Biochemist: The target is phosphoglycerate mutase from Sebaldella: MEKSECQNEPIFLYIVRHGKTVSNLEAKVHGWTDSPLSELGISQAKKVGEGIKDIVFNTAYSSDIKRAADTAGFILSANKNEKPVLQEVFGLREWNYGGYEGIDEVNMWVPLFEEKNMEFRLDRSNWEEFTALTTDREIADSIARNDPAKTAENYDDILKRAKEGVDFLIKDTAEKGGGNALVVSHGNIIPTILHLYIPDEYNGETVPNCSLTILKIENGKFSLEKVGDTSFIDN

The starting minibinder is: QFIDLEALTNRELSDLALEAFRHRGEGDGAYEQLYRRAVRVLYRRLDEAMYSSDDDDDDDDAASRSARKWQRYSQNV

Predicted structure:
Amino acid sequence: MEKSECQNEPIFLYIVRHGKTVSNLEAKVHGWTDSPLSELGISQAKKVGEGIKDIVFNTAYSSDIKRAADTAGFILSANKNEKPVLQEVFGLREWNYGGYEGIDEVNMWVPLFEEKNMEFRLDRSNWEEFTALTTDREIADSIARNDPAKTAENYDDILKRAKEGVDFLIKDTAEKGGGNALVVSHGNIIPTILHLYIPDEYNGETVPNCSLTILKIENGKFSLEKVGDTSFIDN
Amino acid sequence: QFIDLEALTNRELSDLALEAFRHRGEGDGAYEQLYRRAVRVLYRRLDEAMYSSDDDDDDDDAASRSARKWQRYSQNV
């Protein structure tokens, strides 16, 4: 009884989206295809690392895509405490956009907007209307259906590997005494994880580059402590 | 000859960029360059709006935070 209670320390996932990349700024698709962190992205990673430098991390994880692993490295390098070894987790990868990888995002989005009888706009002036007519599942499934290469993930593919990866890192952290875990991942997969684990508390908030999201796990119950916090970046 | 892209509104940049995109295979690469330059300006502006740090002088309120909700997909790929 008492040993079990001592082993049930709360877990806090400090979830960070990787820093800004060259592809982010060029309106090109990059899911599993990598793009280097821009100078701005490196600066962002250092800033969030400085902002959380006093947190004692018991574990640290990133996707195995270099932009996420590099961001994690900058964060850990800034930390004042003894640093865990970074573990790369496949399930933390961004969505796989298949044949759309590396090309202009216009090619991927125009068909999706047309399916809703909307004109795609780069200024995003009609995106609130678009997102009100769709879901993550519909978006991922339409991308996969429209992909002529037939290599893009559908939503069930994404959910399956995301759940496997996050269940693993939670269990691994619990076995190491609980506490704080650093988790560096990507812009669409982080909302996917939040929808999967805390659907009643996540309202679809944006997850900007190097923003901080904190998910608490205590006695098998999940709560959202913070989402998309950019206070350390200071634009 | 010189287009000051910074003088254009976001709507004007979007329209210009999409027109250039439709013609990007034509000529000597000028449409591709125009598309790239217009997108760079527009996406920088949209990104800065996402990280707005201005206090009370902007229209950054509940409506602005709600509007940033939709940007998730556009800048996440």

Every structure and every effect on binding discussed here comes from computation rather than experiment.

The first candidate is p.Trp70Ala, in the binder's third helix, where the tryptophan rests against target Trp127 and Glu128. Should we consider it a downgrade?

Structural biologist: No, it is predicted to be essentially a lateral move, so the starting design remains the parent sequence. Ala70 only grazes target Gly204, Glu205 and Thr206, suggesting that the large ring is dispensable.

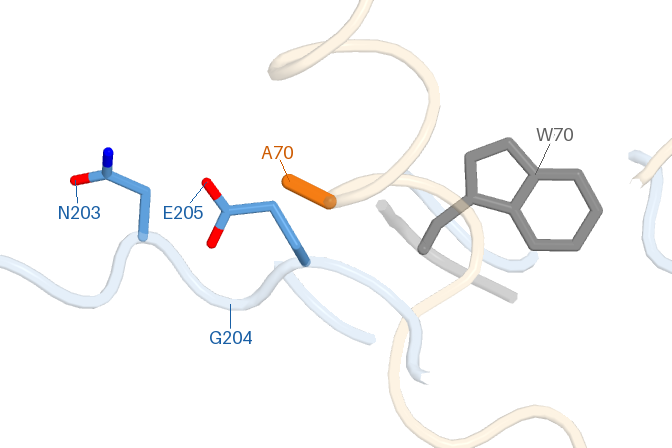
Replacement p.Trp70Ala near target Asn203, Gly204 and Glu205, with the old binder overlaid on the new pose, the old side chain gray, the new one orange and target residues blue. Each close-up shows one of several predicted models, with close polar atoms joined by dashes; the discussion ignores those that don't recur across predictions.

Biochemist: Binder Tyr73 hydrogen-bonds to target Asp136 amid Trp109, Trp127, Thr131 and Ile139, while binder Arg68 and Gln75 hardly engage. With p.Arg68Tyr + p.Tyr73Phe + p.Gln75Ala, should we expect improvement?

Structural biologist: No, expect no meaningful change. Phe73 loses the Asp136 hydrogen bond but still lies against target Trp109 and Ile139, and Tyr68 meets target Arg124. The ring at 73 may matter more than its hydroxyl.

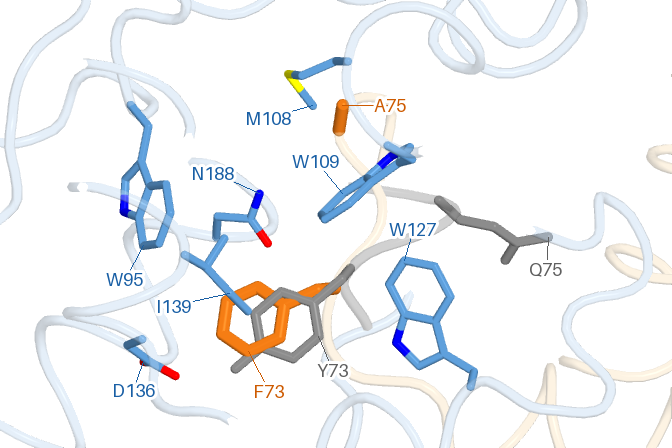
Replacements p.Tyr73Phe + p.Gln75Ala with target Trp109, Trp127, Asp136 and Ile139.

Biochemist: Binder Phe21 contacts target Asp104 and Val106, Leu42 contacts target Leu122 and Asp123, and Ser74 hydrogen-bonds to target Arg124. Is binding enhanced by p.Phe21His + p.Leu42Asn + p.Ser74Gly?

Structural biologist: No, predicted binding is diminished. His21 hydrogen-bonds to target Asp104 and Asn107, and Asn42 to the backbone of target Leu122, while Gly74 has no lasting contact. The polar bonds may not repay the lost hydrophobic burial, though no replacement is isolated.

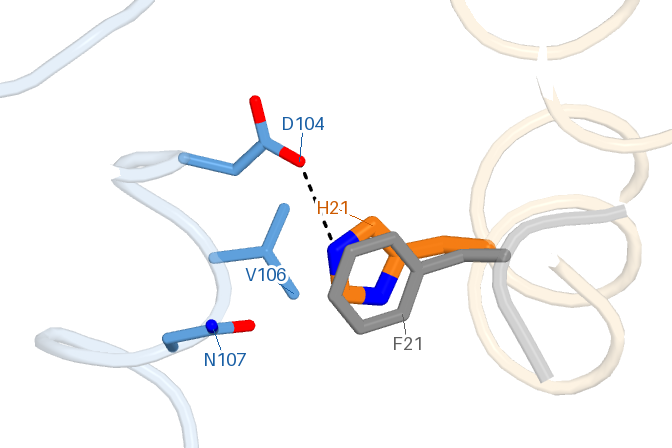
Replacement p.Phe21His with target Asp104, Val106 and Asn107.

Biochemist: Next, p.Arg40Met + p.Leu42Trp + p.Ser53Ala changes that same second-helix leucine and two residues that only brush the target. Is this a downgrade?

Structural biologist: Yes, a large predicted downgrade. Trp42 still contacts target Leu122 and Asp123 and adds a hydrogen bond, while Met40 and Ala53 find no steady partner. The contacts don't explain so large a drop, though position 42 may suit leucine's size and shape.

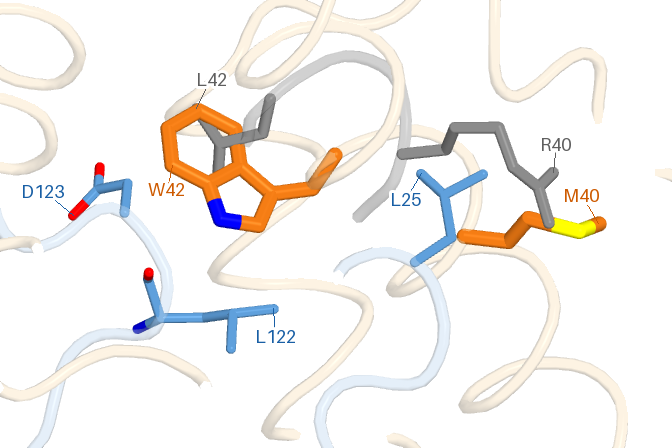
Replacements p.Leu42Trp + p.Arg40Met with target Leu25, Leu122 and Asp123.

Biochemist: Binder Tyr43 lies against target Ala27 and Leu122 and hydrogen-bonds to Glu105. If we introduce p.Tyr43Gln, should the binder improve?

Structural biologist: No, expect much the same result. Gln43 keeps contact with target Ala27 and bonds to the backbone of target Asn24, which may offset losing the ring.

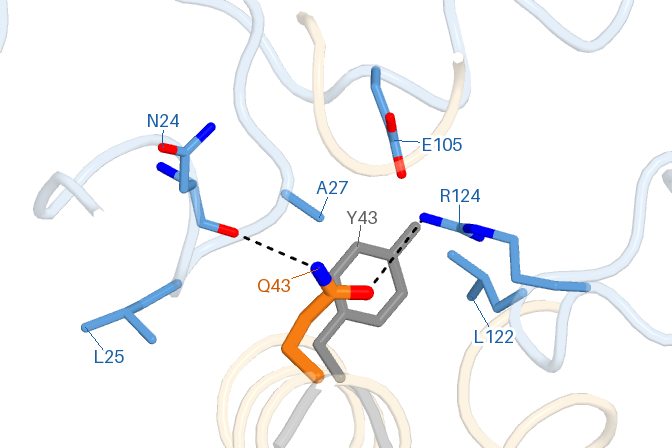
Replacement p.Tyr43Gln with target Asn24, Ala27, Glu105 and Leu122.

Biochemist: In the binder's first helix, Ser14 bonds to the backbone of target Leu122 and Asp123, and Leu18 touches target Val106 and Leu122. Binder Arg72 forms a salt bridge with target Asp136. Does p.Ser14Tyr + p.Leu18Val + p.Arg72Tyr enhance binding?

Structural biologist: No, predicted binding is greatly diminished. The binder cannot be placed reliably, so its new contacts are unknown. Tyrosine may be too bulky where serine approaches the target backbone, but any of the three could contribute.

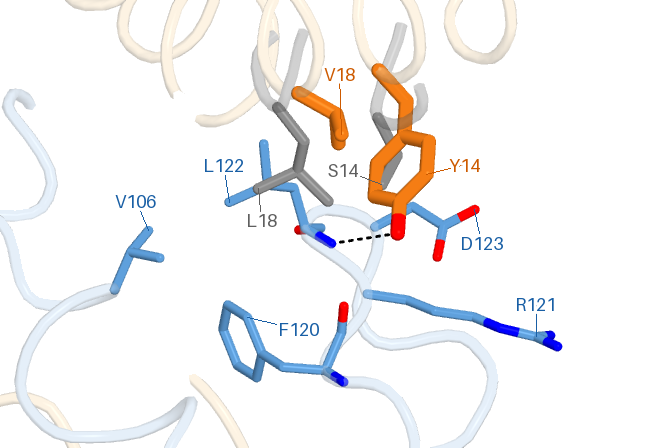
Replacements p.Ser14Tyr + p.Leu18Val with target Val106, Leu122 and Asp123.

Biochemist: Binder Asn10 just skims target Asp123. Is p.Asn10Asp a step down from the parent sequence?

Structural biologist: No, the prediction is a sideways step. Asp10 also scarcely reaches target Asp123, probably too peripheral for the added charge to matter.

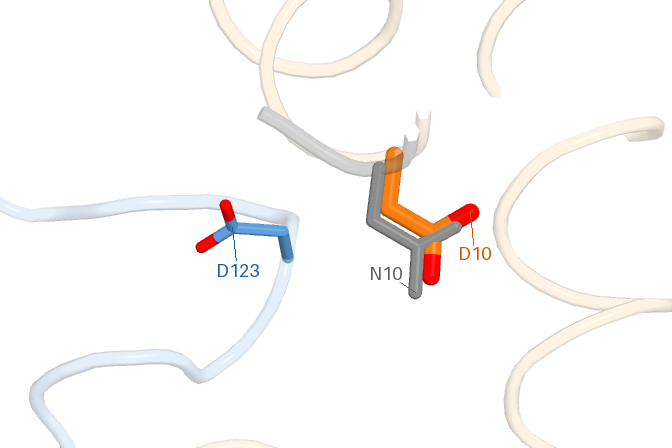
Replacement p.Asn10Asp with target Asp123.

Biochemist: In the binder's tail, Asn76 hydrogen-bonds to target Arg17 and Asn188. Should we expect a gain from p.Asn76Ala?

Structural biologist: No, expect no real change. Ala76 loses those bonds, but binder Arg65 gains a salt bridge with target Glu128, and binder Ser66 bonds to the backbone of target Arg124 and Ser125, possibly compensating.

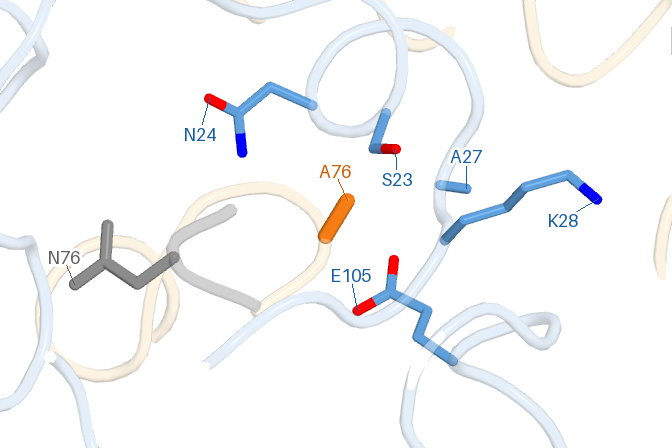
Overlay for p.Asn76Ala with target Ser23, Asn24, Ala27 and Glu105.

Biochemist: Is binding enhanced by p.Arg72His + p.Ser74Ala + p.Gln75Met, which replaces the binder's partners for target Asp136 and Arg124, plus a loosely engaged glutamine?

Structural biologist: No, modelled binding is essentially unaltered. His72 bonds to the backbone of target Arg124, Ala74 meets target Thr206, and Met75 settles against target Trp109 and Trp127. That nonpolar packing may balance the lost salt bridge.

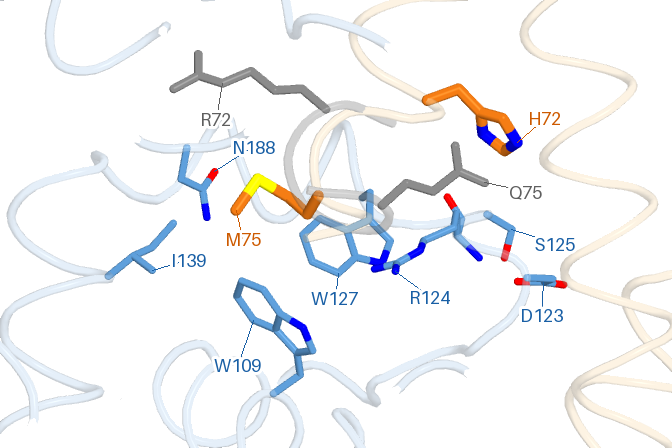
Overlay for p.Gln75Met + p.Arg72His with target Trp109, Arg124 and Trp127.

Biochemist: Ser66 and Gln71, in the binder's third helix, make no stable contact, while Asn76 bonds to target Arg17 and Asn188. Should p.Ser66Asn + p.Gln71Asn + p.Asn76Asp count as a downgrade?

Structural biologist: No, it is a predicted upgrade and becomes the parent sequence. The pose shifts. Asn66 hydrogen-bonds to the backbone of target Ser125, Trp127 and Glu128, Asn71 bonds to target Arg17, and Asp76 forms a salt bridge with target Lys20. Binder Arg65 also pairs with target Glu128. Amides suit exposed backbone and an acid suits a basic patch, which plausibly explains the gain, but the credit belongs to the set.

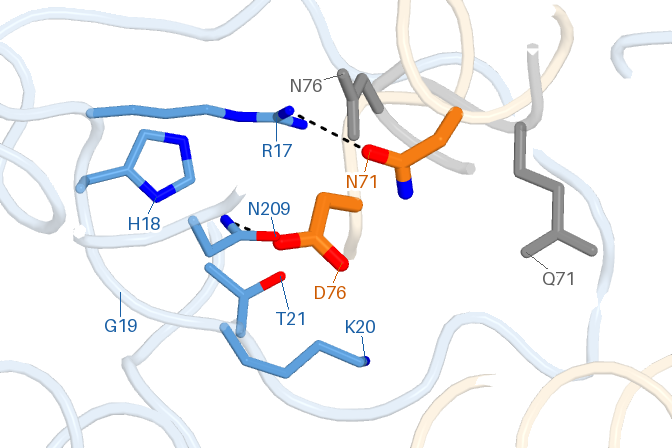
Overlay for p.Asn76Asp + p.Gln71Asn with target Arg17, Lys20 and Thr21.

Biochemist: Binder Arg11 now pairs with target Asp123, Tyr43 bonds to target Glu105, and Leu46 rests on target Asp123 and Arg124. Would p.Arg11Trp + p.Tyr43Gln + p.Leu46Glu improve the binder?

Structural biologist: No, expect a decline. In a shifted pose, Trp11 lies against target Arg121 and Ser125, Gln43 retains only target Leu25, and Glu46 disengages. Glutamine at 43 alone is neutral in the earlier parent sequence, so the lost salt bridge or an acid near target Asp123 may be responsible.

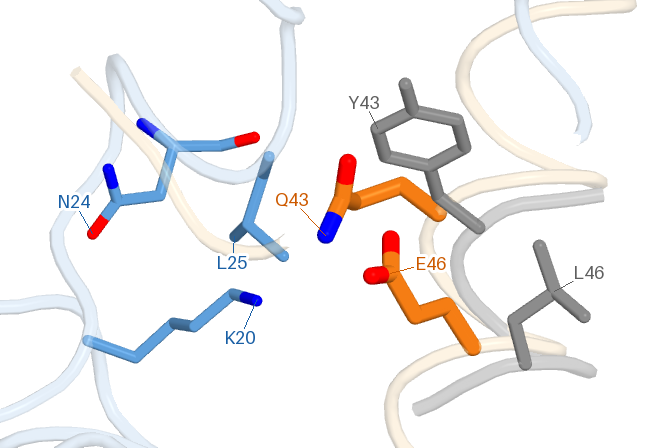
Overlay for p.Tyr43Gln + p.Leu46Glu with target Lys20, Asn24 and Leu25.

Biochemist: Arg36, in the binder's second helix, forms salt bridges with target Glu26 and Asp104 but sits near target Lys28. Is binding enhanced by p.Arg36Trp?

Structural biologist: No, it is computed to be essentially unaltered. Trp36 merely grazes target Asp104. Relief from the lysine's repulsion may offset the lost salt bridges.

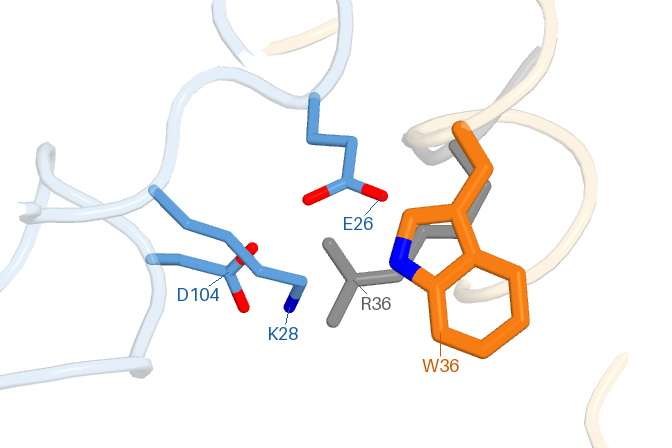
Replacement p.Arg36Trp with target Glu26, Lys28 and Asp104.

Biochemist: In this parent sequence, Trp70 lies against target Arg124 and Trp127. Should p.Trp70Ala be considered a downgrade here?

Structural biologist: No, it is a predicted upgrade, and it joins the parent sequence. Ala70 touches the same residues. Binder Tyr43 gains packing with target Glu105, Ser74 with target Trp109, and Asp47 bonds to target Ser23, although Asp76 loses its salt bridge. The smaller side chain may let the shifted pose settle better, which would explain why the same replacement is neutral in the starting design.

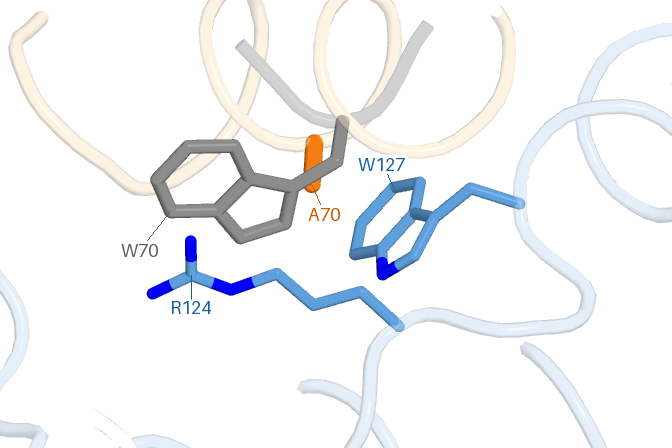
Replacement p.Trp70Ala with target Arg124 and Trp127.

Biochemist: Binder Arg11 pairs with target Asp123, close to the like charge of target Arg121. Should we expect improvement from p.Arg11Lys?

Structural biologist: No, expect no meaningful change. Lys11 loses the pairing and stays near target Arg121, but binder Asp15 gains a salt bridge with that arginine, perhaps making up the difference.

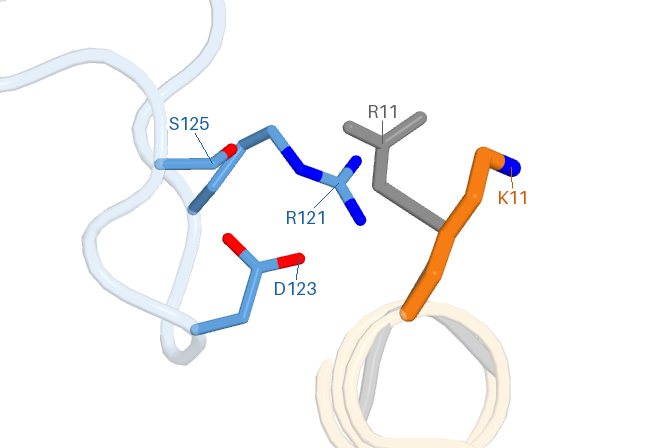
Replacement p.Arg11Lys with target Arg121, Asp123 and Ser125.

Biochemist: Val39, in the binder's second helix, lightly touches target Leu25, Glu26, Ala27 and Leu122. Does p.Val39Arg enhance binding?

Structural biologist: No, predicted binding is sharply diminished. Arg39 forms a salt bridge with target Asp104, but the binder adopts a different pose. A long, charged side chain probably cannot fit where the valine sits.

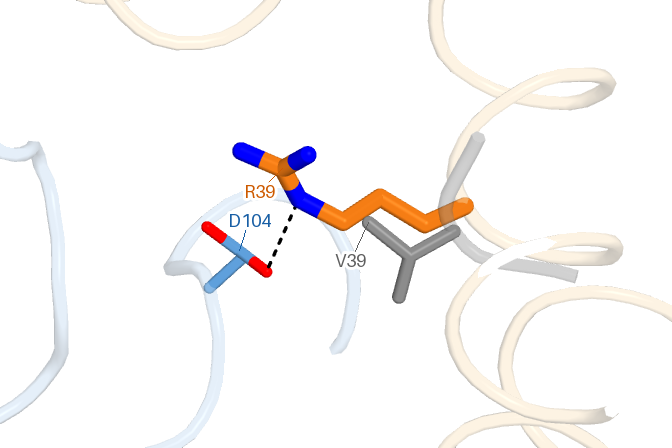
Overlay for p.Val39Arg with target Asp104.

Biochemist: Binder Asp47 engages target Lys20 and Ser23, Asp76 bonds to target Arg17 and Thr21, and Val77 touches target Glu94 while its backbone bonds to target His18 and Gly187. Is p.Asp47Thr + p.Asp76Ser + p.Val77Asp a downgrade?

Structural biologist: Yes, a downgrade is predicted. Thr47 hardly reaches target Lys20, Ser76 bonds through its backbone to target Thr21, and Asp77 pairs with target Arg17. The new salt bridge apparently fails to repay the losses around Lys20, though the individual effects are unresolved.

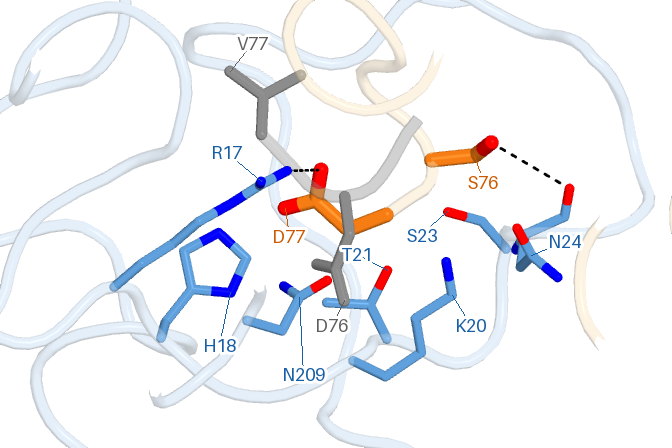
Overlay for p.Val77Asp + p.Asp76Ser with target Arg17, His18, Lys20 and Thr21.

Biochemist: Which design comes out best overall?

Structural biologist: The one carrying p.Ser66Asn + p.Trp70Ala + p.Gln71Asn + p.Asn76Asp, which is predicted to improve on the start and has a confidently modelled interface: QFIDLEALTNRELSDLALEAFRHRGEGDGAYEQLYRRAVRVLYRRLDEAMYSSDDDDDDDDAASRNARKANRYSQDV

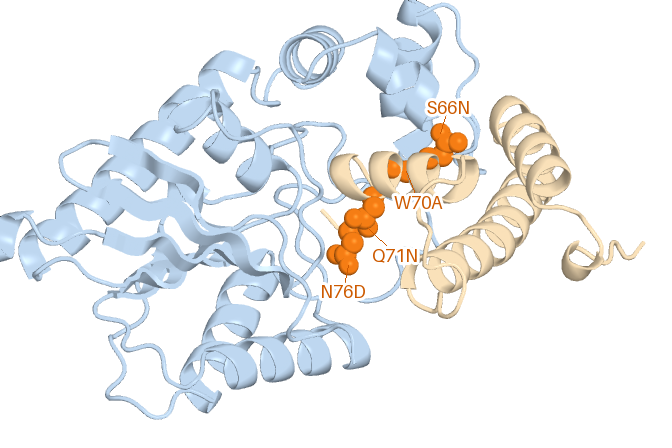
The whole final complex, with the target pale blue, the binder pale orange and side chains that differ from the start as orange spheres.

Biochemist: What does this target want from a binder?

Structural biologist: The predictions favor keeping hydrophobic binder residues Leu18, Phe21 and Leu42 over the target's Val106 and Leu122 patch, with small Ser14 against the target backbone and Leu46 alongside. An aromatic ring at binder position 73 suits the pocket lined by target Trp109 and Ile139. Short amides at binder positions 66 and 71 reach the target's Ser125 to Glu128 backbone and Arg17, while aspartates at 47 and 76 face target Lys20 and Thr21. With those in place, alanine is favored over tryptophan at 70.

Binder positions 10, 11, 36 and 43 each tolerate a single replacement without gain. The predictions disfavor arginine in place of compact Val39. Less certainly, because the replacements come in groups, they also argue against bulk at 14, a polar or oversized residue at 42, an acid at 46, and removing the acids near target Lys20.